# Two Helices Against a Greasy Groove on an HD Domain

## The problem this surface poses

How does a small protein hold on to a surface that is oily in the middle and charged around the edges? The target is an HD domain-containing protein from the Terrabacteria group. At the chosen site, its helices present L13, F14, I31, L34, L35 and L50, which favor greasy partners. Around them stand the acids E22, E27 and D37 and the base R54, which favor opposite charges. A binder has to satisfy both kinds of neighbor at once.

The binder is a 79-residue minibinder that meets this site mainly through its helix 1 and helix 2. Every structure and every outcome here is computed, not measured, and may be mistaken.

The target's sequence: MRKGTTIPYLSHLFGVTSLVYEDGGDEDEAIAALLHDAVEDQGGRPTLALIEARLGPRVAAIVAGCSDCIVNADESKPPWRARKEEYLAHLADLVTHSRDDPLARSILRVSVADKLHNLRSIYADWRDVGNVVWERFTGGREGTLWYYRALIEAYRSGARSRWLGELERILSALETG

The starting binder, which is the first parent: MDKKTFRSLKKFVEKALDSLKNVDFDDPKERELFLKIYNALSKIAKALFEDDDDEEIKEFLKDFGKQMDDLLDKYKKSQ

Backbone model:
């Protein structure tokens, strides 16, 4: 998670893109990984529309599918828990179709890479400062662990990422510490 | 392109460019990743900004191009 970790925003984009390529991802998936946060902040639907017009519908669909909130400039984000629940519902829907839908598989690849990079950052900080790390997260320890456990369970239903084992190992370590 | 969208995409591109500047060219994995991200970022910037006639956007793309050329030069010299 970029906000609330010591990892710079730029390191996150670079890291997610690296994980996508290492998982066998293609250039569209890498482009989407690079762009996924541009839509979540202030850009909203106009930024997504421009991405679709200039980079194509596949890149735009992957960017949209990896974003837990797309708000216009005149809107505020929903509460943290509601955003995470909505994203989990979105993933549950994707995984029911992932066997027969290559776009769903692409979205899941980038989503797993993003969450692994976030979880690696949390784990690194947790090793440095222990449970004090949870003060940086809106959901606290229990909310954050709930979210990552739910993510992993959803991914296991349909994602084919090489990163699922590492997600599980890190989360298990955080849960027992 | 409207100004809010430009500012958002400009911020993204500048942050991605800064990430490329920090690549360790002595690390073979980082060298390979550099080229892949360089090519992706070039494609993104061209697609998003190249045909806009706004002078501020044209100036940004020109400056971006110079920085990307400098980065590619460093990559080539590291061989």
């Amino acid at each position: 998670m970029r906000k609330g970790t010591t990892i710079p925003y730029l390191s996150h984009l670079f890291g997610v893109t690296s994980l996508v390529y290492e998982d066998g991802g293609d250039e569209d998936e890498a482009i989407a990984a690079l762009l996924h946060d541009a839509v979540e902040d202030q850009g909203g639907r106009p930024t997504l529309a421009l991405i679709e017009a200039r980079l194509g519908p596949r890149v735009a669909a992957i960017v949209a599918g990896c974003s837990d909130c797309i708000v216009n400039a005149d809107e505020s984000k929903p509460p943290w828990r509601a955003r995470k629940e909505e994203y989990l519902a979105h993933l549950a829907d994707l995984v029911t179709h992932s066997r027969d839908d290559p776009l769903a598989r692409s979205i899941l690849r980038v989503s797993v890479a993003d969450k692994l990079h976030n979880l690696r950052s949390i784990y690194a900080d947790w090793r440095d400062v222990g449970n004090v790390v949870w003060e940086r997260f809106t959901g606290g320890r229990e909310g954050t662990l709930w979210y990552y456990r739910a993510l992993i369970e959803a991914y296991r239903s349909g994602a084919r990422s090489r990163w699922l084992g590492e997600l599980e190992r890190i989360l298990s370590a955080l849960e027992t510490g | 392109m409207d100004k809010k969208t430009f500012r958002s995409l400009k911020k993204f591109v500048e942050k991605a460019l800064d990430s490329l500047k920090n690549v360790d060219f002595d690390d073979p994995k980082e060298r390979e990743l550099f080229l892949k991200i360089y090519n992706a970022l070039s494609k993104i910037a061209k697609a998003l900004f190249e045909d806009d006639d706004d002078e501020e956007i044209k100036e940004f793309l020109k400056d971006f191009g110079k920085q990307m050329d400098d980065l590619l030069d460093k990559y080539k010299k590291s061989q």

In each trial, mutations are made to the parent, the best design so far.

## Helix 1, facing L34 and A73

What happens if the binder's F12, in the middle of helix 1, becomes a larger aromatic residue, F12→W? In the parent, F12 sits among the target's L13, L34, L35 and A38, a thoroughly greasy setting. The mutation is predicted to boost binding, and the design with W12 becomes the new parent. W12 keeps all four neighbors, and its side chain adds a hydrogen bond to the backbone of L34. Tryptophan is both greasy and able to hydrogen bond, which probably explains the gain.

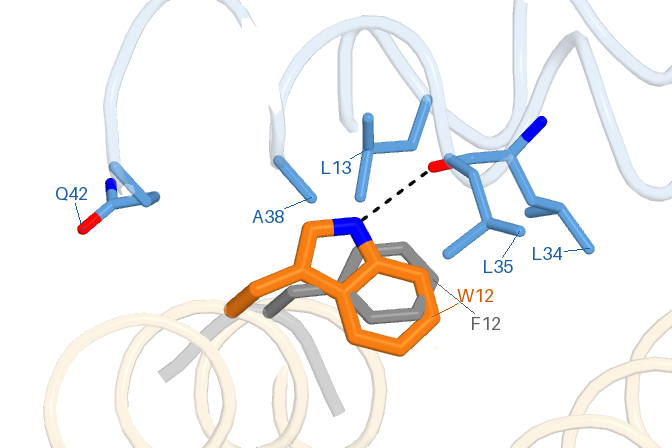
Close-up of F12→W near target residues L13, L34, L35, A38 and Q42, with the old side chain in gray, the new one in orange and the target's residues in blue. Throughout, dashed lines are the polar contacts of just the one model drawn; the text follows the consensus of the predictions, so the two can differ.

Does the charge at the start of helix 1 matter? K4→E swaps a positive side chain for a negative one at a spot where K4 rests against the target's A73. The modelled interaction is about as strong as before, so the parent stays. E4 has no steady contact with the target. The lysine's touch on a small alanine was probably worth little.

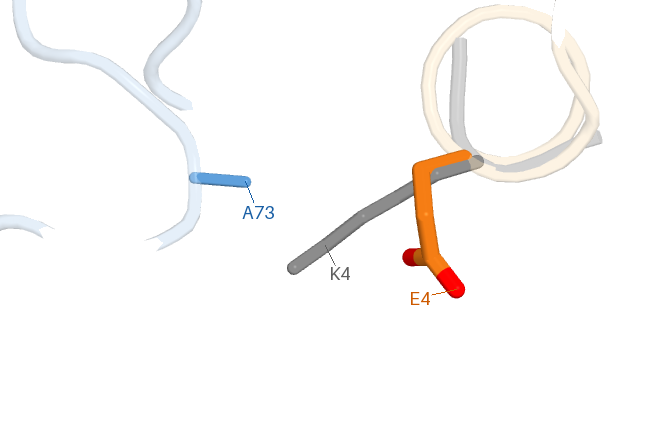
Close-up of K4→E near target residue A73.

## Helix 2, from E22 to R54

Can a neutral side chain stand in for K29, near the start of helix 2? In the parent, K29 forms a salt bridge with the target's E22, and the mutation is K29→N. This variant comes out behind in the prediction, and the parent is kept. N29 makes no steady contact with the target. Asparagine carries no charge, so it cannot replace the salt bridge, and that loss is the likely reason.

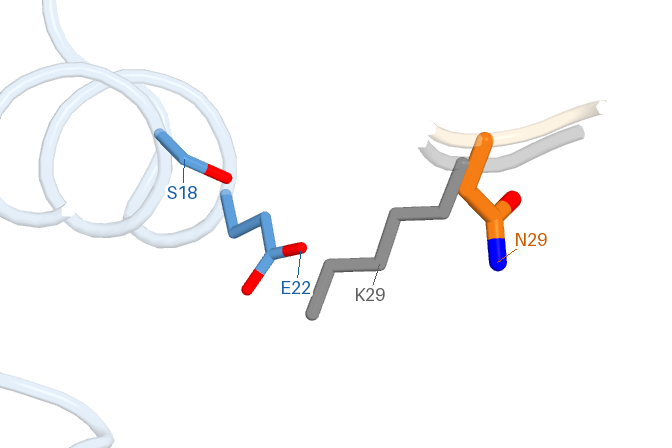
Close-up of K29→N near target residues S18 and E22.

What about an acid further along helix 2, close to the target's R54? A47 lies against R54 and L55, and its backbone hydrogen bonds to R54; the mutation is A47→E. On charge alone it looks attractive, yet it is predicted to diminish binding, and the parent remains. E47 touches the same two residues and keeps the backbone hydrogen bond, so the contacts do not explain the result.

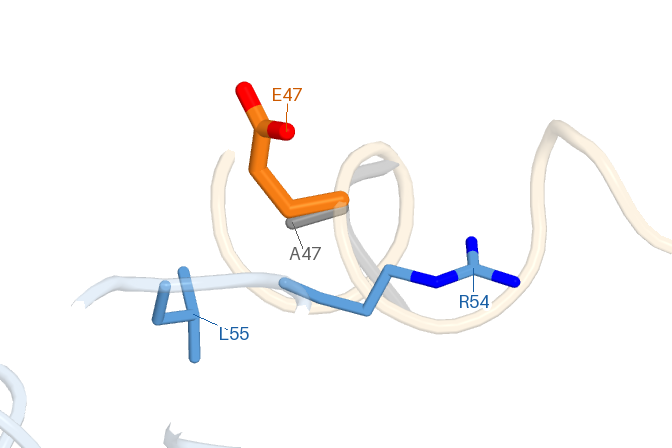
Close-up of A47→E near target residues R54 and L55.

## The helix 1 edge and the loop after helix 2

What do four mutations do together: K4→Q, S8→A, E30→Q and D52→E? In the parent, K4 rests against A73, S8 grazes Q42 and G43, E30 grazes L10, and D52, in the loop after helix 2, has no steady contact with the target. The combination outperforms the parent in silico and replaces it. E52 now forms a salt bridge with R54, and A8 settles against Q42. Q4 only brushes A73, Q30 lightly meets P8 and L10, and the backbone hydrogen bond from A47 to R54 is gone. The new pairing of opposite charges may help, but the trial cannot divide the credit among the four.

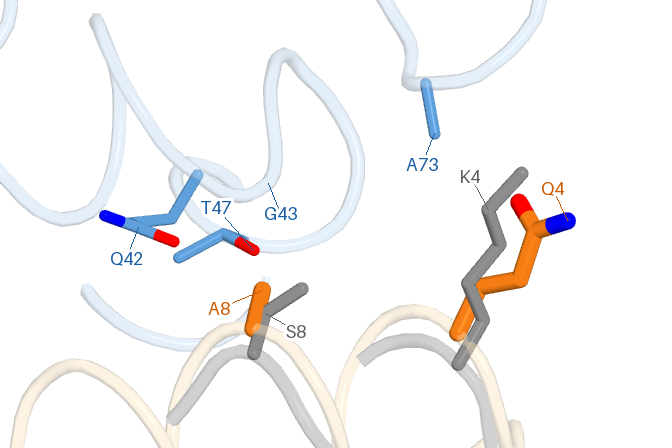
Close-up of S8→A and K4→Q near target residues Q42, G43, T47 and A73.

Does L48, near the end of helix 2, need to be greasy? It nestles against the target's L50 and L55, while its backbone hydrogen bonds to R54. The mutation is L48→H. Affinity is expected to fall sharply, so the parent stands. H48 actually touches more of the target, reaching L50, I51, R54 and L55, and the backbone hydrogen bond survives. The likely cost is placing a polar ring among greasy side chains: more contacts are not always better ones.

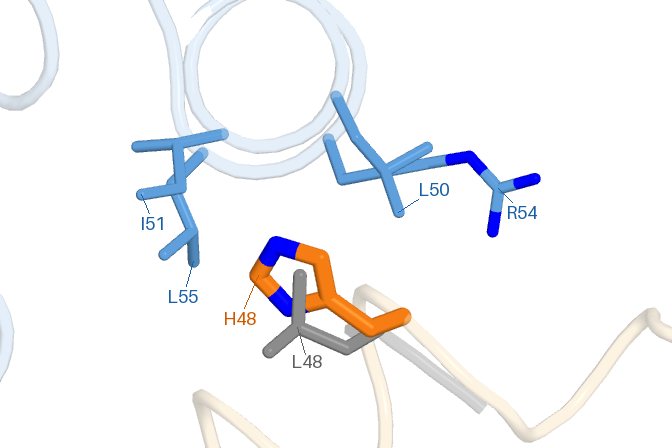
Close-up of L48→H near target residues L50, I51, R54 and L55.

Can position 12 go back to phenylalanine if helix 2 changes too? The mutations are W12→F, K29→R, L35→Y and K36→T. In the parent, W12 lies against L34, L35 and A38 and hydrogen bonds to the backbone of L34; K29 pairs with E22; L35 has no steady contact; and K36 rests against Y21. The group falls far behind the parent in the prediction and is dropped. F12 regains L13 but loses the hydrogen bond, R29 makes no steady contact, Y35 still finds no partner, and T36 stays by Y21. The two lost polar contacts probably contribute, though the shares cannot be separated.

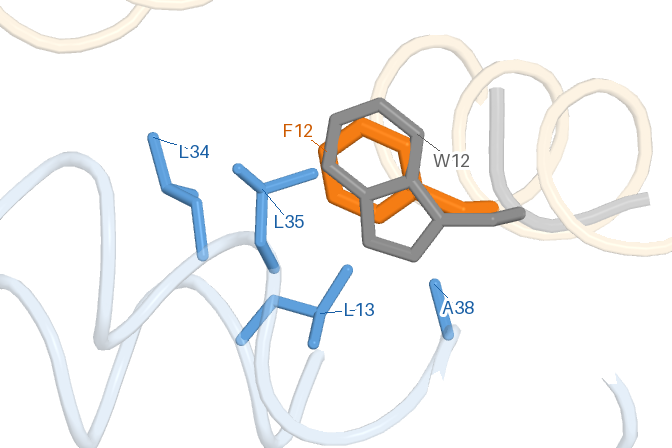
Close-up of W12→F near target residues L13, L34, L35 and A38.

## The binder's first residue and the Q42 edge

Would an aromatic ring serve better than M1, in the loop at the binder's start? M1 lies against the target's L50, and the mutation is M1→F. The modelled interaction gets weaker, so methionine stays in the parent. F1 still meets L50, and L48 even gains contact with R54. Nothing in these contacts accounts for the loss.

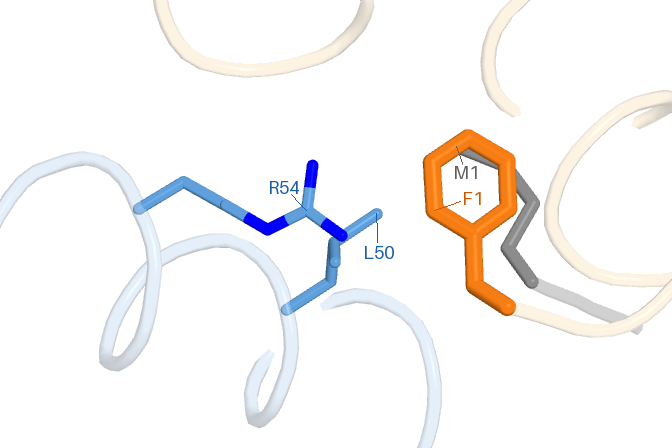
Close-up of M1→F near target residues L50 and R54.

How does the interface take four bulkier residues at once: A8→H, L9→H, A40→F and A47→Y? In the parent, A8 touches Q42, L9 touches T47, A40 just grazes I31 and L34, and A47 lies against R54 and L55. Affinity is expected to drop by a large margin, and the parent is unchanged. The model no longer places the binder with confidence, so there are no new contacts to interpret. Crowding is one possible cause, but no single mutation can be blamed.

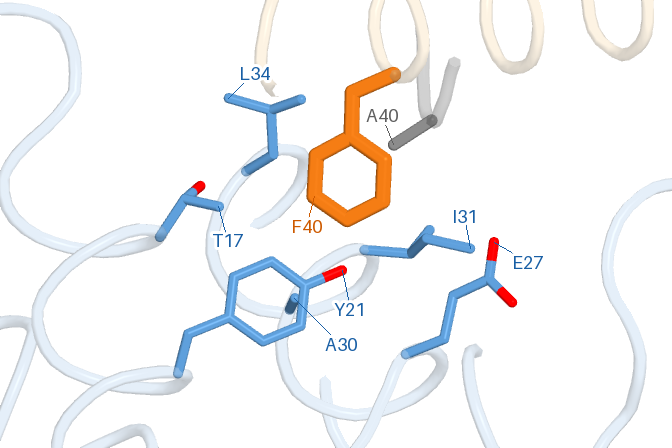
Close-up of A40→F near target residues T17, Y21, E27, A30, I31 and L34.

Is a charge tolerated at position 8, on helix 1? A8 rests against the target's Q42, and the mutation is A8→D. Predicted binding hardly moves, and the parent is retained. D8 touches both Q42 and G43. This edge is polar, so it can probably accommodate an acid, but the extra contact brings no clear benefit.

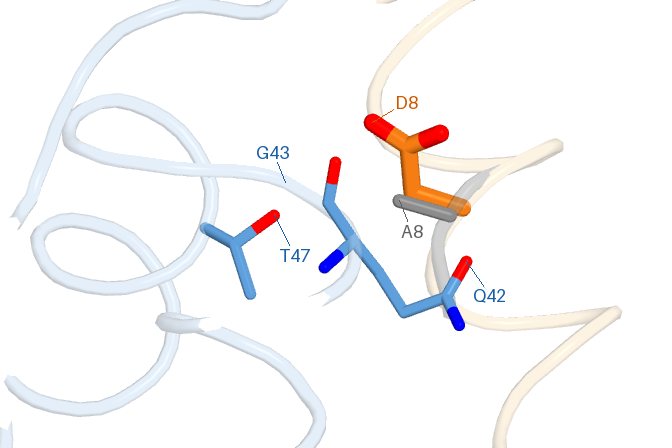
Close-up of A8→D near target residues Q42, G43 and T47.

## The middle of helix 2 and its surroundings

Is there room for a larger greasy residue at position 40? A40 sits mid-helix and only skims the target's I31 and L34; the mutation is A40→L. This variant comes out ahead in the prediction and becomes the parent. L40 reaches Y21, E27, A30, I31 and L34. L48 also gains R54, while I44 lets go of L34. The likely reason is that leucine covers greasy surface that alanine is too small to reach.

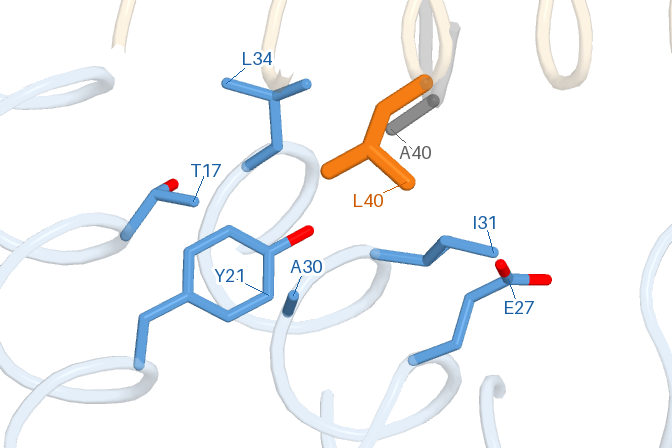
Close-up of A40→L near target residues T17, Y21, E27, A30, I31 and L34.

Does the exact shape of the greasy residue matter at position 20, on helix 1? L20 lies against the target's F14, and the mutation is L20→M. The prediction shows no clear difference, so leucine stays. M20 keeps the contact with F14, and I44 recovers L34. Both side chains are greasy and similar in size, which fits the result.

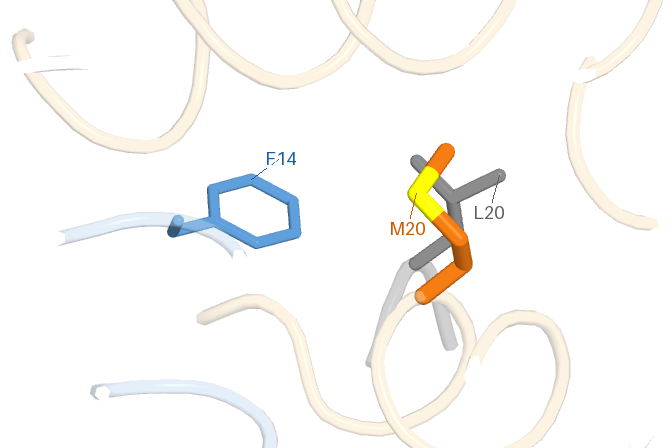
Close-up of L20→M near target residue F14.

What if one positive residue replaces another where nothing is touched? K46, on helix 2, has no steady contact with the target, and the mutation is K46→R. Predicted affinity stays level, and the parent is kept. R46 finds no steady contact either. With the charge unchanged and no partner nearby, little difference is expected.

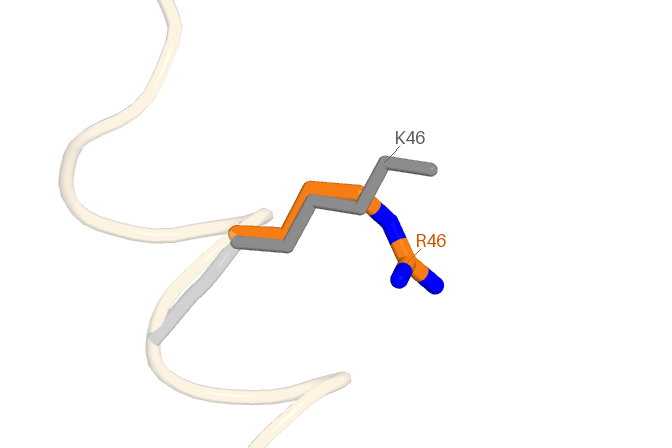
Close-up of K46→R, with no target residue close enough to be drawn.

## The shared core around F14

Can several core positions be reshaped together? The mutations are A16→G and L20→M on helix 1, with K36→L and I44→M on helix 2. In the parent, A16 grazes L13 and F14, L20 touches F14, K36 rests against Y21, and I44 meets I31 and L35. The set underperforms by a wide margin in silico, and the parent holds. G16 only grazes L13, M20 shifts from F14 to L13, L36 stays by Y21, and M44 adds L34. Elsewhere, K15 loses L13, L40 loses Y21, and I37 exchanges L34 for L13. The core seems to have shifted, but the cause is not isolated; L20→M alone made no clear difference.

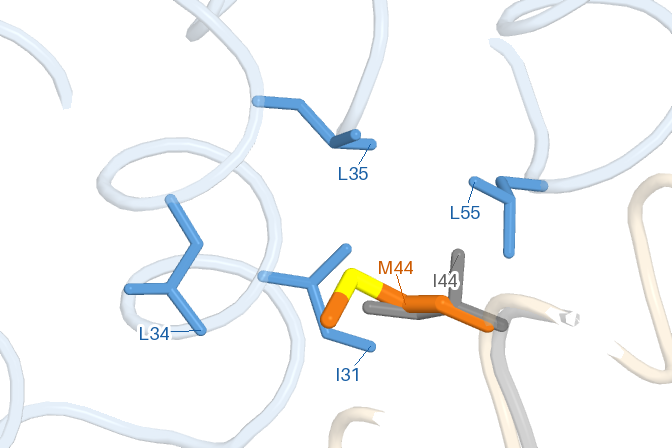
Close-up of I44→M near target residues I31, L34, L35 and L55.

What if greasy bulk moves from one helix 2 position to another? L33→V and I37→F come with D2→E and A8→Q. In the parent, L33 touches L10, F14 and S18; I37 touches F14, T17 and L34; D2 grazes P46; and A8 grazes A38, G43 and T47. The combination is predicted to diminish binding, and the parent stays. V33 has no steady contact, F37 loses L34, and E2 still grazes P46. Q8 gains hydrogen bonds to T47 and to the backbone of Q42, and Q4 also bonds to the backbone of Q42. However, V23 loses F14, K29 loses its salt bridge with E22, and Q30 loses L10. Valine's smaller size may leave a gap by F14, though the four changes remain entangled.

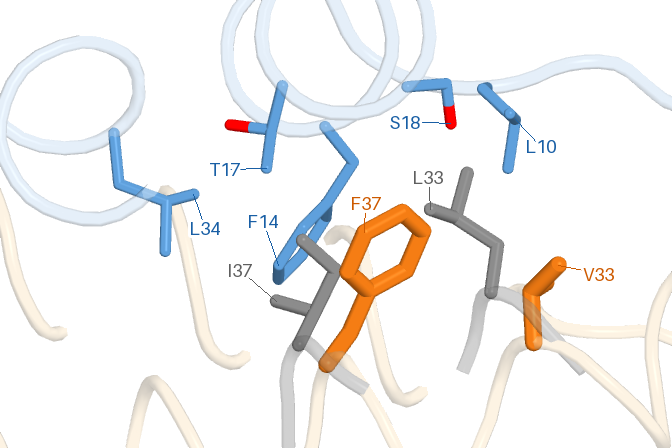
Close-up of I37→F and L33→V near target residues L10, F14, T17, S18 and L34.

## The design that remains

The last parent, carrying W12, Q4, A8, Q30, E52 and L40, is the best of the series, and it is predicted to bind far better than the starting design.

Its sequence: MDKQTFRALKKWVEKALDSLKNVDFDDPKQRELFLKIYNLLSKIAKALFEDEDDEEIKEFLKDFGKQMDDLLDKYKKSQ

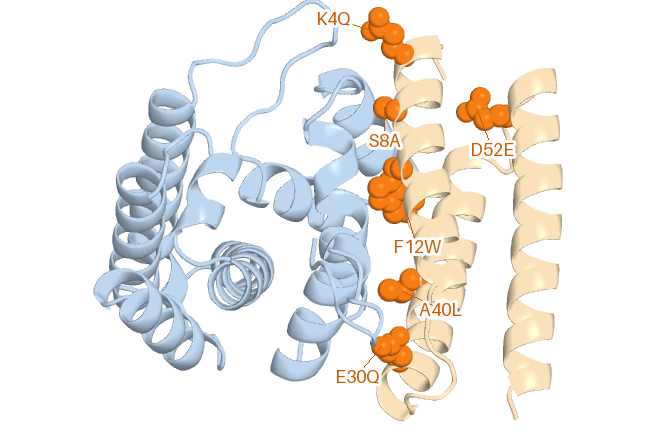
The whole final complex, with the target in pale blue, the binder in pale orange and the side chains that differ from the start as orange spheres.

## What this target wants from a binder

The predictions favor a greasy center with matched charges at its rim. At position 12, they favor tryptophan, which suits the groove around L34, L35 and A38 and can hydrogen bond as well. At position 40, leucine is favored over alanine; phenylalanine appears only within a losing group, so its own effect is unknown. Position 48 calls for a greasy leucine rather than histidine. L33 and I37 cover F14 and are best left alone, though the evidence against changing them comes from one combined trial.

At the rim, K29 is favored for its salt bridge with E22. Asparagine does worse there, and arginine loses the pairing within a losing group. K43 forms a similar salt bridge with E27 but is never varied. E52 pairs with R54, and its benefit is plausible but not isolated.

Some positions are forgiving. Position 20 accepts leucine or methionine, position 8 alanine or aspartate, and position 46 lysine or arginine, while position 4 does not depend on its lysine. Others resist change for reasons the contacts do not show: methionine is favored over phenylalanine at position 1, and alanine over glutamate at position 47.

What to avoid, then, is a polar ring among the leucines, the loss of a charge that already has a partner, and many core changes made at once. A longer list of contacts is no guarantee of stronger predicted binding.